User: Which surface of monothiol glutaredoxin-S5, from Pentapetalae, does this nanobody cover?

Target: MENLQKMISEKSVVIFSKNSCCMSHTIKTLFLDFGVNPTIYELDEINIGREIEQALAQLGCSPTVPVVFIGGQLVGGANQVMSLHLNRSLVPMLKRAGALWL

Starting nanobody: QVQLVESGGGSVQAGGSLRLSCAASGSISSFSAIGWFRQAPGKEREGVAALVVLSERTYYANSVKGRFTVSLDNAKNTVYLQMNSLKPEDTALYYCAATSEVAPDPLDPEEYDYWGQGTQVTVSA

In silico complex, binder last:
Amino acid sequence: MENLQKMISEKSVVIFSKNSCCMSHTIKTLFLDFGVNPTIYELDEINIGREIEQALAQLGCSPTVPVVFIGGQLVGGANQVMSLHLNRSLVPMLKRAGALWL
Amino acid sequence: QVQLVESGGGSVQAGGSLRLSCAASGSISSFSAIGWFRQAPGKEREGVAALVVLSERTYYANSVKGRFTVSLDNAKNTVYLQMNSLKPEDTALYYCAATSEVAPDPLDPEEYDYWGQGTQVTVSA
């Protein structure tokens, strides 16, 4: 939990993903189209990956990636990010998190 | 049934300090964000400071940056607002608010579901 809290507080956009998961590509592409370069942790490639998965499960996240944090807030997976986008809340949230400037 | 209770308000001269407390009846760890809001007479309620519970990342209105600090004490189940270098324009009724959902704008009162009754802060010249 401490490692998760540190990772999500230090960067404006954090995505936990696995190289084995193709759904992560869509979300990465969306952020890149906005001009946001997210910090991506591939849980199947990092030493603490299983520790982070356990912490995410304690937050009620399924074991399914991707899991997205913006401004230190748990947004959720691809559906939740897309809901914010369609609701016109995603770009303002990115700006408040310091990921975008006008 | 969530209840938020503010305390620590009062009267102080300009340049002074106050610390507001917000005690929750339920566990603060169940909220996504907790914010401090204020309303002066004849004005709209405005966001002052907010804290994302999980990351403890903080957000501040420009008018209070460098003067106010929001913090969380999980052991006491309490959120604080430390207000330093107070000015007469900080005079307002201060509210604690919480939400269990993501708050895209942590300083927007419309993001918050649970509200306290407020504590008065009065800053005299």

Advisor: It covers the target's Gly71 to Gln73 stretch and the flanking helices, with CDR2 reaching Ile8 and Leu59, and CDR3 reaching Met93 and Arg96. Numbering is sequential along each chain. Both the structures and the effects of mutations are inferred computationally, not measured. Each mutant is compared with the template, the best design so far.

User: How does Val52Ile+Ala103Asp look for binding?

Advisor: Poor; predicted binding deteriorates sharply. Binder Val52 rests against target Gln73, which also hydrogen-bonds to the backbone of binder Ala103. The mutant has no reliable placement, so crowding or a buried charge there is only a possibility.

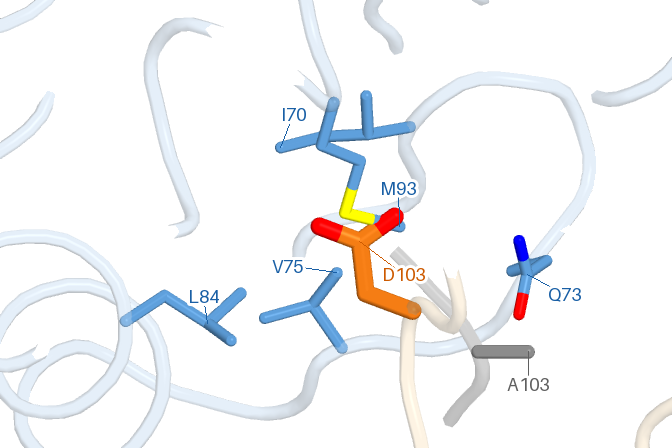
Ala103Asp is overlaid on the template's pose near target Gln73, Val75 and Met93, with the old side chain gray, the new one orange and target residues blue. Only one of the repeated predictions is pictured each time, with dashes for its possible hydrogen bonds; a bond that most other predictions lack is treated as absent in the text.

User: If Arg57Ile+Val102Ser were built, would it beat the template?

Advisor: Probably not; it is predicted to fall short. Binder Arg57 hydrogen-bonds to the backbone of target Ala97, while binder Val102 touches target Gln73 and Met93. The new pose is uncertain, but isoleucine's side chain cannot make that bond, and serine offers less nonpolar surface.

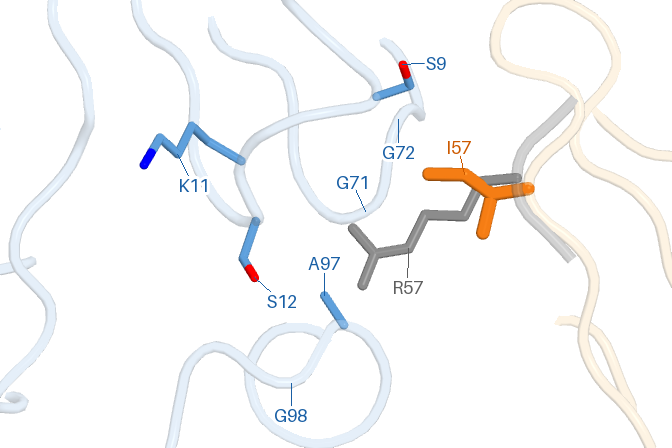
Arg57Ile is shown near target Gly71 and Ala97.

User: Up, down or flat: binding after Arg57Lys+Asp105Thr?

Advisor: Far down, in the prediction. Lysine keeps the positive charge, but threonine cannot replace the salt bridge from binder Asp105 to target Arg96. That may be the cost, though no dependable pose shows it.

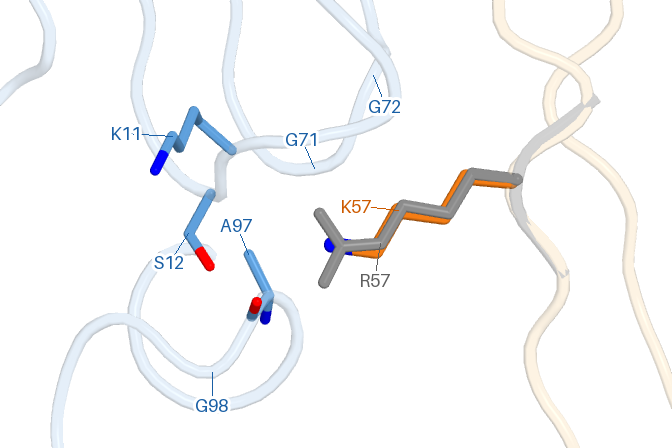
Arg57Lys is overlaid on the template's pose near target Gly71 and Ala97.

User: How does Arg57His+Tyr59Leu look?

Advisor: Poor, with much weaker binding expected. Binder Arg57 and Tyr59 hydrogen-bond to the target backbone at Ala97 and Gly71, respectively. Shorter side chains may not span the gap, although the mutant's position is unresolved.

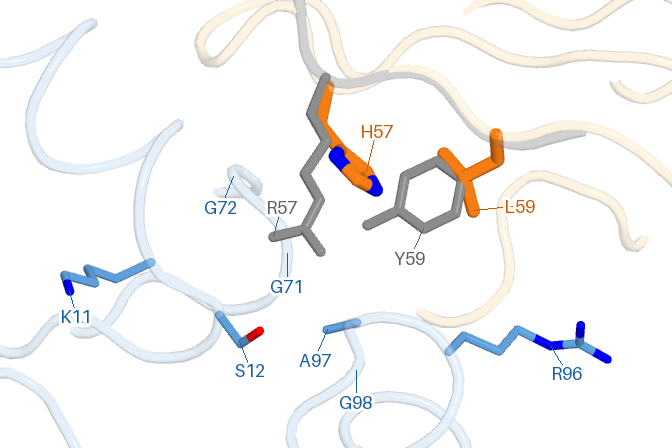
Arg57His+Tyr59Leu is overlaid on the template's pose near target Gly71, Arg96 and Ala97.

User: Would Ser55Glu+Val102Met outdo the template?

Advisor: Probably not; it is predicted to fall far short. Binder Ser55 nestles against target Ile8, Ser9 and Gly72. Glutamate's charge may suit that spot badly, or methionine may crowd CDR3; no trustworthy pose distinguishes these ideas.

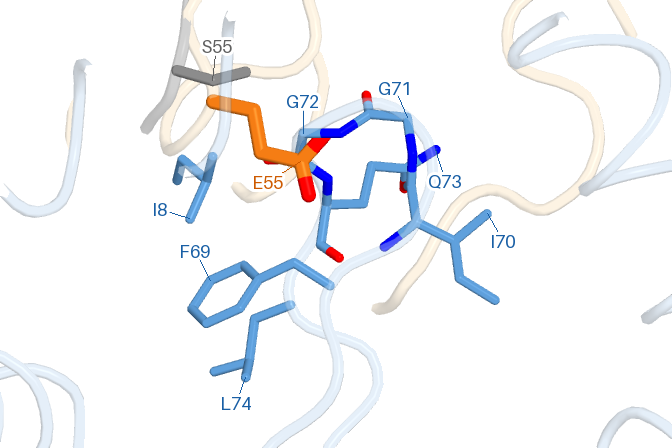
Ser55Glu is overlaid on the template's pose near target Ile8 and Gly72.

User: Which way does binding go after Leu54Ile+Val102Arg?

Advisor: Steeply down, as modelled. Binder Leu54 meets target Ile8 and Leu59, where isoleucine's different branching may fit poorly, and arginine would bring charge beside target Met93. The mutant cannot be placed with confidence.

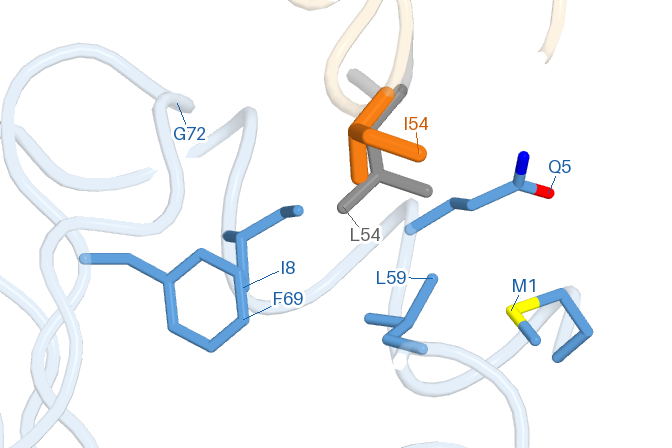
Leu54Ile is overlaid on the template's pose near target Ile8, Leu59 and Phe69.

User: What is the outlook for Tyr59Gly+Pro104Thr?

Advisor: Poor; computed binding deteriorates greatly. Binder Tyr59 leans on target Arg96, and binder Pro104 on target Ser89 and Met93. No clear pose emerges, but removing both rings plausibly sacrifices packing and rigidity.

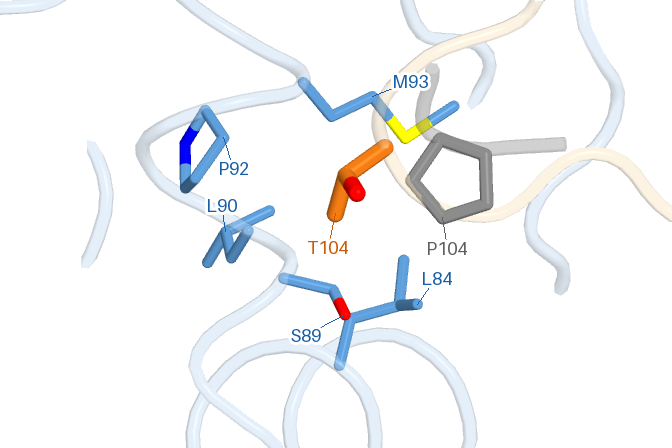
Pro104Thr is overlaid on the template's pose near target Ser89 and Met93.

User: Assuming Ser32Gln+Arg57Leu were built, would it beat the template?

Advisor: Most likely, yes: predicted binding improves, and it becomes the template. Binder Ser32 only grazes target Gln73, whereas glutamine reaches target Leu74 and hydrogen-bonds to its backbone. Binder Leu57 touches target Ser9 in place of arginine's contacts, and binder Ser55 loses its bond to target Gly72. The new CDR1 contact may outweigh those losses.

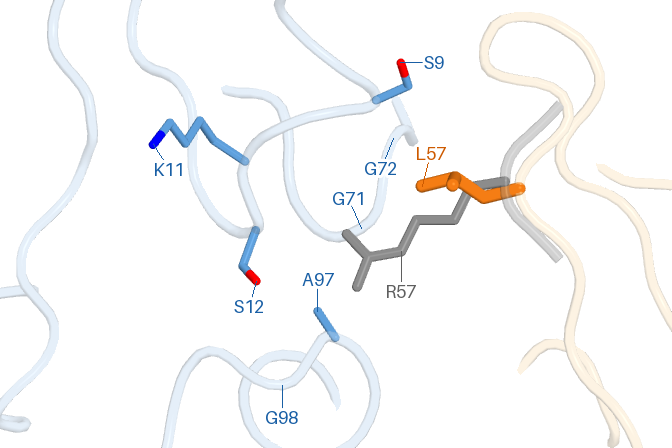
Arg57Leu is shown near target Ser9, Gly71 and Ala97.

User: Up, down or flat after Ala33Val+Ser55Ile?

Advisor: Up, by prediction, so both mutations join the template. Binder Val33 meets target Gln73, where alanine has no steady contact, and binder Ile55 keeps serine's neighbours. Binder Val52 and Leu54 gain packing against target Gly72 and Gln5, respectively. A closer fit may compensate for binder Leu57 leaving target Ser9 and binder Tyr59 losing its hydrogen bond.

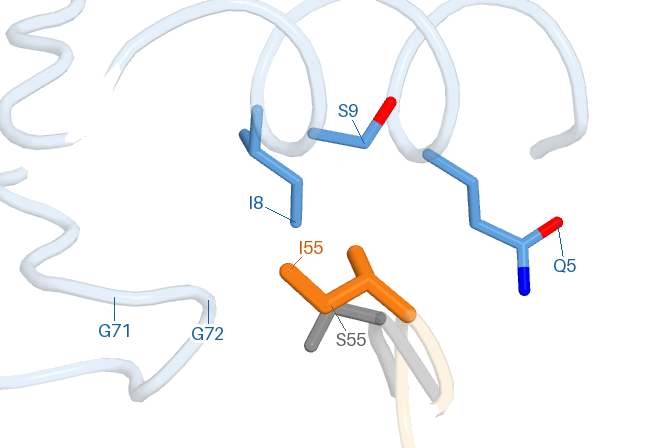
Ser55Ile is shown near target Ile8, Ser9 and Gly72.

User: How does Gln32Ser+Ile55Ser look?

Advisor: Poor; modelled binding weakens. The hold on target Leu74 disappears, as does the added packing by binder Val52 and Leu54. Binder Ser55 and Tyr59 regain their hydrogen bonds to the target backbone, apparently without making up the difference.

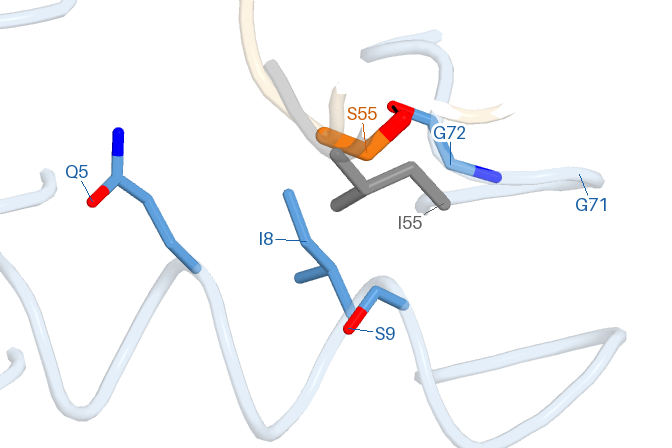
Ile55Ser is shown near target Ile8 and Gly72.

User: Would Ile55His+Pro104Asn bind better than the template?

Advisor: Probably not; it is expected to be far weaker. Binder Ile55 lies against target Ile8, and binder Pro104 against target Met93, with a backbone hydrogen bond to target Arg96 in this template. More polar replacements may suit these spots poorly, but their contacts are uncertain.

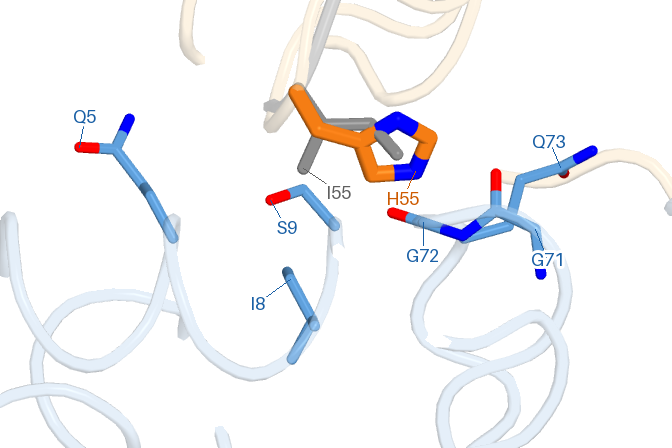
Ile55His is overlaid on the template's pose near target Ile8, Ser9 and Gly72.

User: Does binding rise, fall or hold after Ile55Ala+Val102Pro?

Advisor: It roughly holds in the prediction, and the template stays. Binder Ala55 keeps isoleucine's partners, binder Pro102 only brushes target Gln73 and Met93, where valine sits snugly, and binder Leu57 regains target Ser9. Bulk at binder position 55 may be dispensable, though opposing effects could cancel.

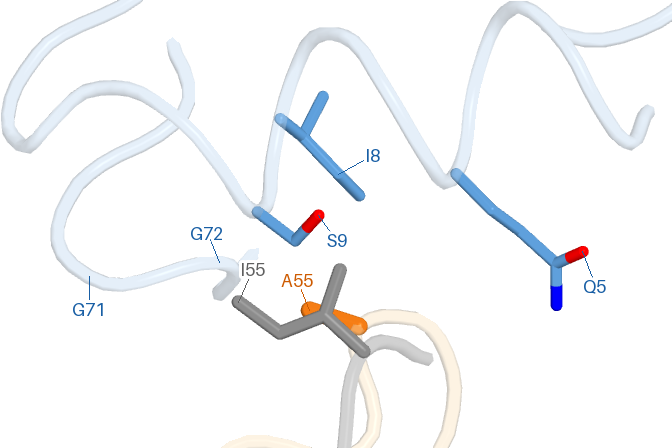
Ile55Ala is shown near target Ile8, Ser9 and Gly72.

User: How about Pro104Tyr+Pro106Tyr?

Advisor: Poor; predicted binding drops sharply. Binder Pro104 fits against target Ser89 and Met93, while binder Pro106 skims target Gln73 and Arg96. Two large aromatics could crowd the site or reshape CDR3, though no reliable arrangement is found.

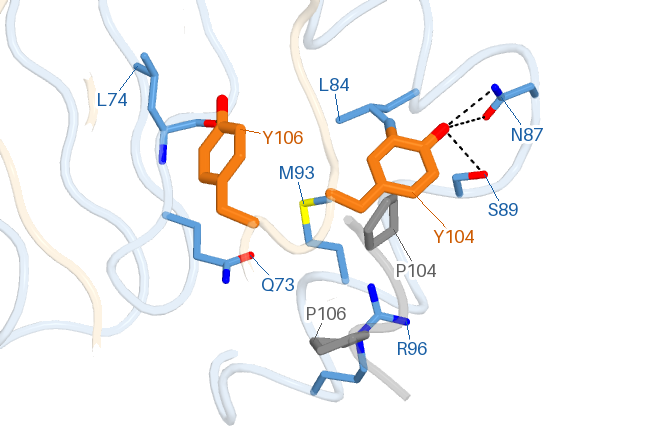
Pro104Tyr+Pro106Tyr is shown near target Gln73, Ser89, Met93 and Arg96.

User: If built, would Leu54Asp+Val102Pro surpass the template?

Advisor: Probably not; it is predicted to trail far behind. Binder Leu54 occupies a hydrophobic patch of target Ile8, Leu59 and Phe69, an unfavourable place for a carboxylate. The pose is unresolved, but Val102Pro is tolerated alongside Ile55Ala, making aspartate the likelier cause.

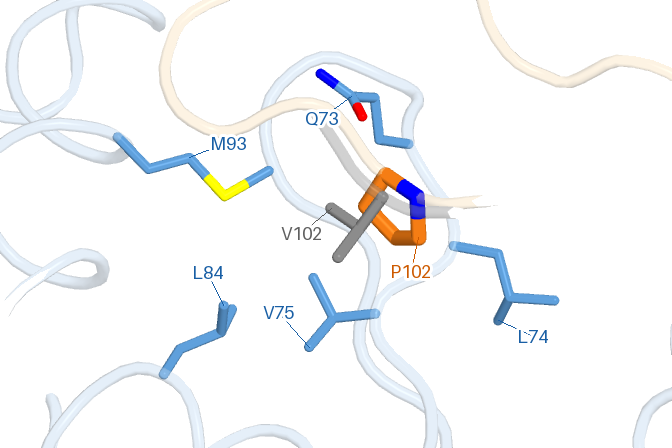
Val102Pro is overlaid on the template's pose near target Gln73, Val75 and Met93.

User: Up, down or flat after Leu57Arg+Asp105Glu?

Advisor: Up, as computed, and both mutations enter the template. Binder Arg57 keeps leucine's contact with target Gly71 and restores the bond to the backbone of target Ala97. Binder Glu105 retains the salt bridge to target Arg96 and also touches target Pro92. Binder Ile55 gains target Gln5, while binder Pro104 loses its backbone bond. Longer reach may help at either mutated position.

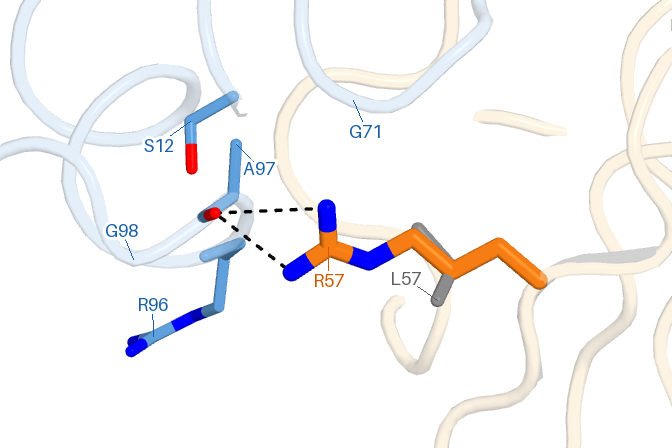
Leu57Arg is shown near target Gly71 and Ala97.

User: How does Val102Pro+Pro106Ala look?

Advisor: Poor; expected binding declines. In this template, binder Val102 presses against target Val75 and Met93, which proline scarcely reaches. Alanine gives up binder Pro106's contact with target Arg96, and binder Ile55 leaves target Gln5. Thinner packing probably explains the decline.

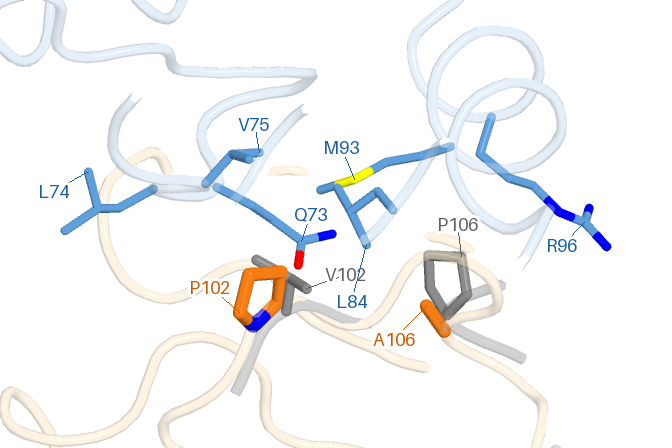
Val102Pro+Pro106Ala is shown near target Val75, Met93 and Arg96.

User: Where does binding go after Leu54Arg+Pro104Thr?

Advisor: Far down, by prediction. Binder Arg54 still touches target Ile8 and Phe69, but loses target Leu59 and trades the hydrogen bond with target Gln5 for one to the backbone of target Gly72. Binder Thr104 keeps proline's partners, while binder Glu105 loses target Pro92. These shifts hardly explain so large a drop; buried charge or a looser loop may contribute.

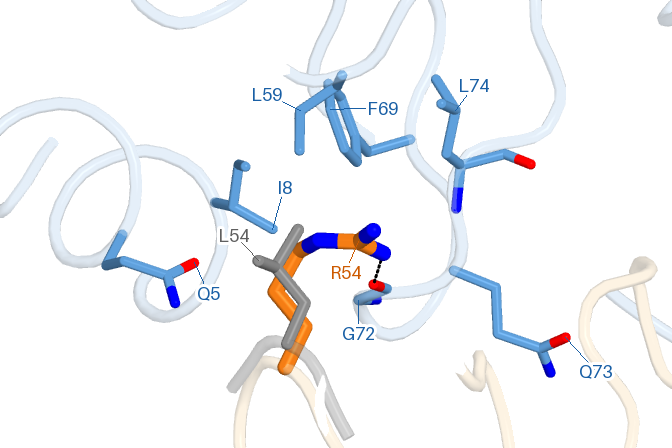
Leu54Arg is shown near target Ile8, Leu59, Phe69 and Gly72.

User: Which design is best overall?

Advisor: The one carrying Ser32Gln+Ala33Val+Ser55Ile+Asp105Glu, with binder Arg57 restored. It is predicted to bind far better than the starting nanobody, through a confidently modelled interface.

Final nanobody: QVQLVESGGGSVQAGGSLRLSCAASGSISSFQVIGWFRQAPGKEREGVAALVVLIERTYYANSVKGRFTVSLDNAKNTVYLQMNSLKPEDTALYYCAATSEVAPEPLDPEEYDYWGQGTQVTVSA

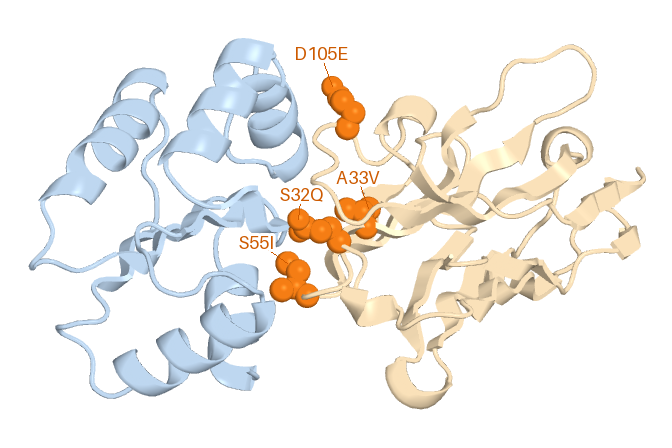
The final complex is shown with the target pale blue, the binder pale orange and side chains that differ from the start as orange spheres.

User: What does this target want from a binder?

Advisor: The mutations come in pairs, so individual preferences are inferences. The predictions favour leucine at binder position 54 against target Ile8, Leu59 and Phe69, with a nonpolar neighbour such as isoleucine at 55. They favour binder Gln32 and Arg57 reaching the target backbone at Leu74 and Ala97, while binder Val33, Val52 and Ala103 surround target Gln73. Target Met93 suits compact binder Val102 and Pro104, and target Arg96 suits an acidic residue at binder position 105, flanked by binder Tyr59 and Pro106.

They disfavour designs that put charge at binder positions 54, 55, 102 or 103, shrink Tyr59, remove the acid at 105, or replace Pro104 with a polar or bulky residue.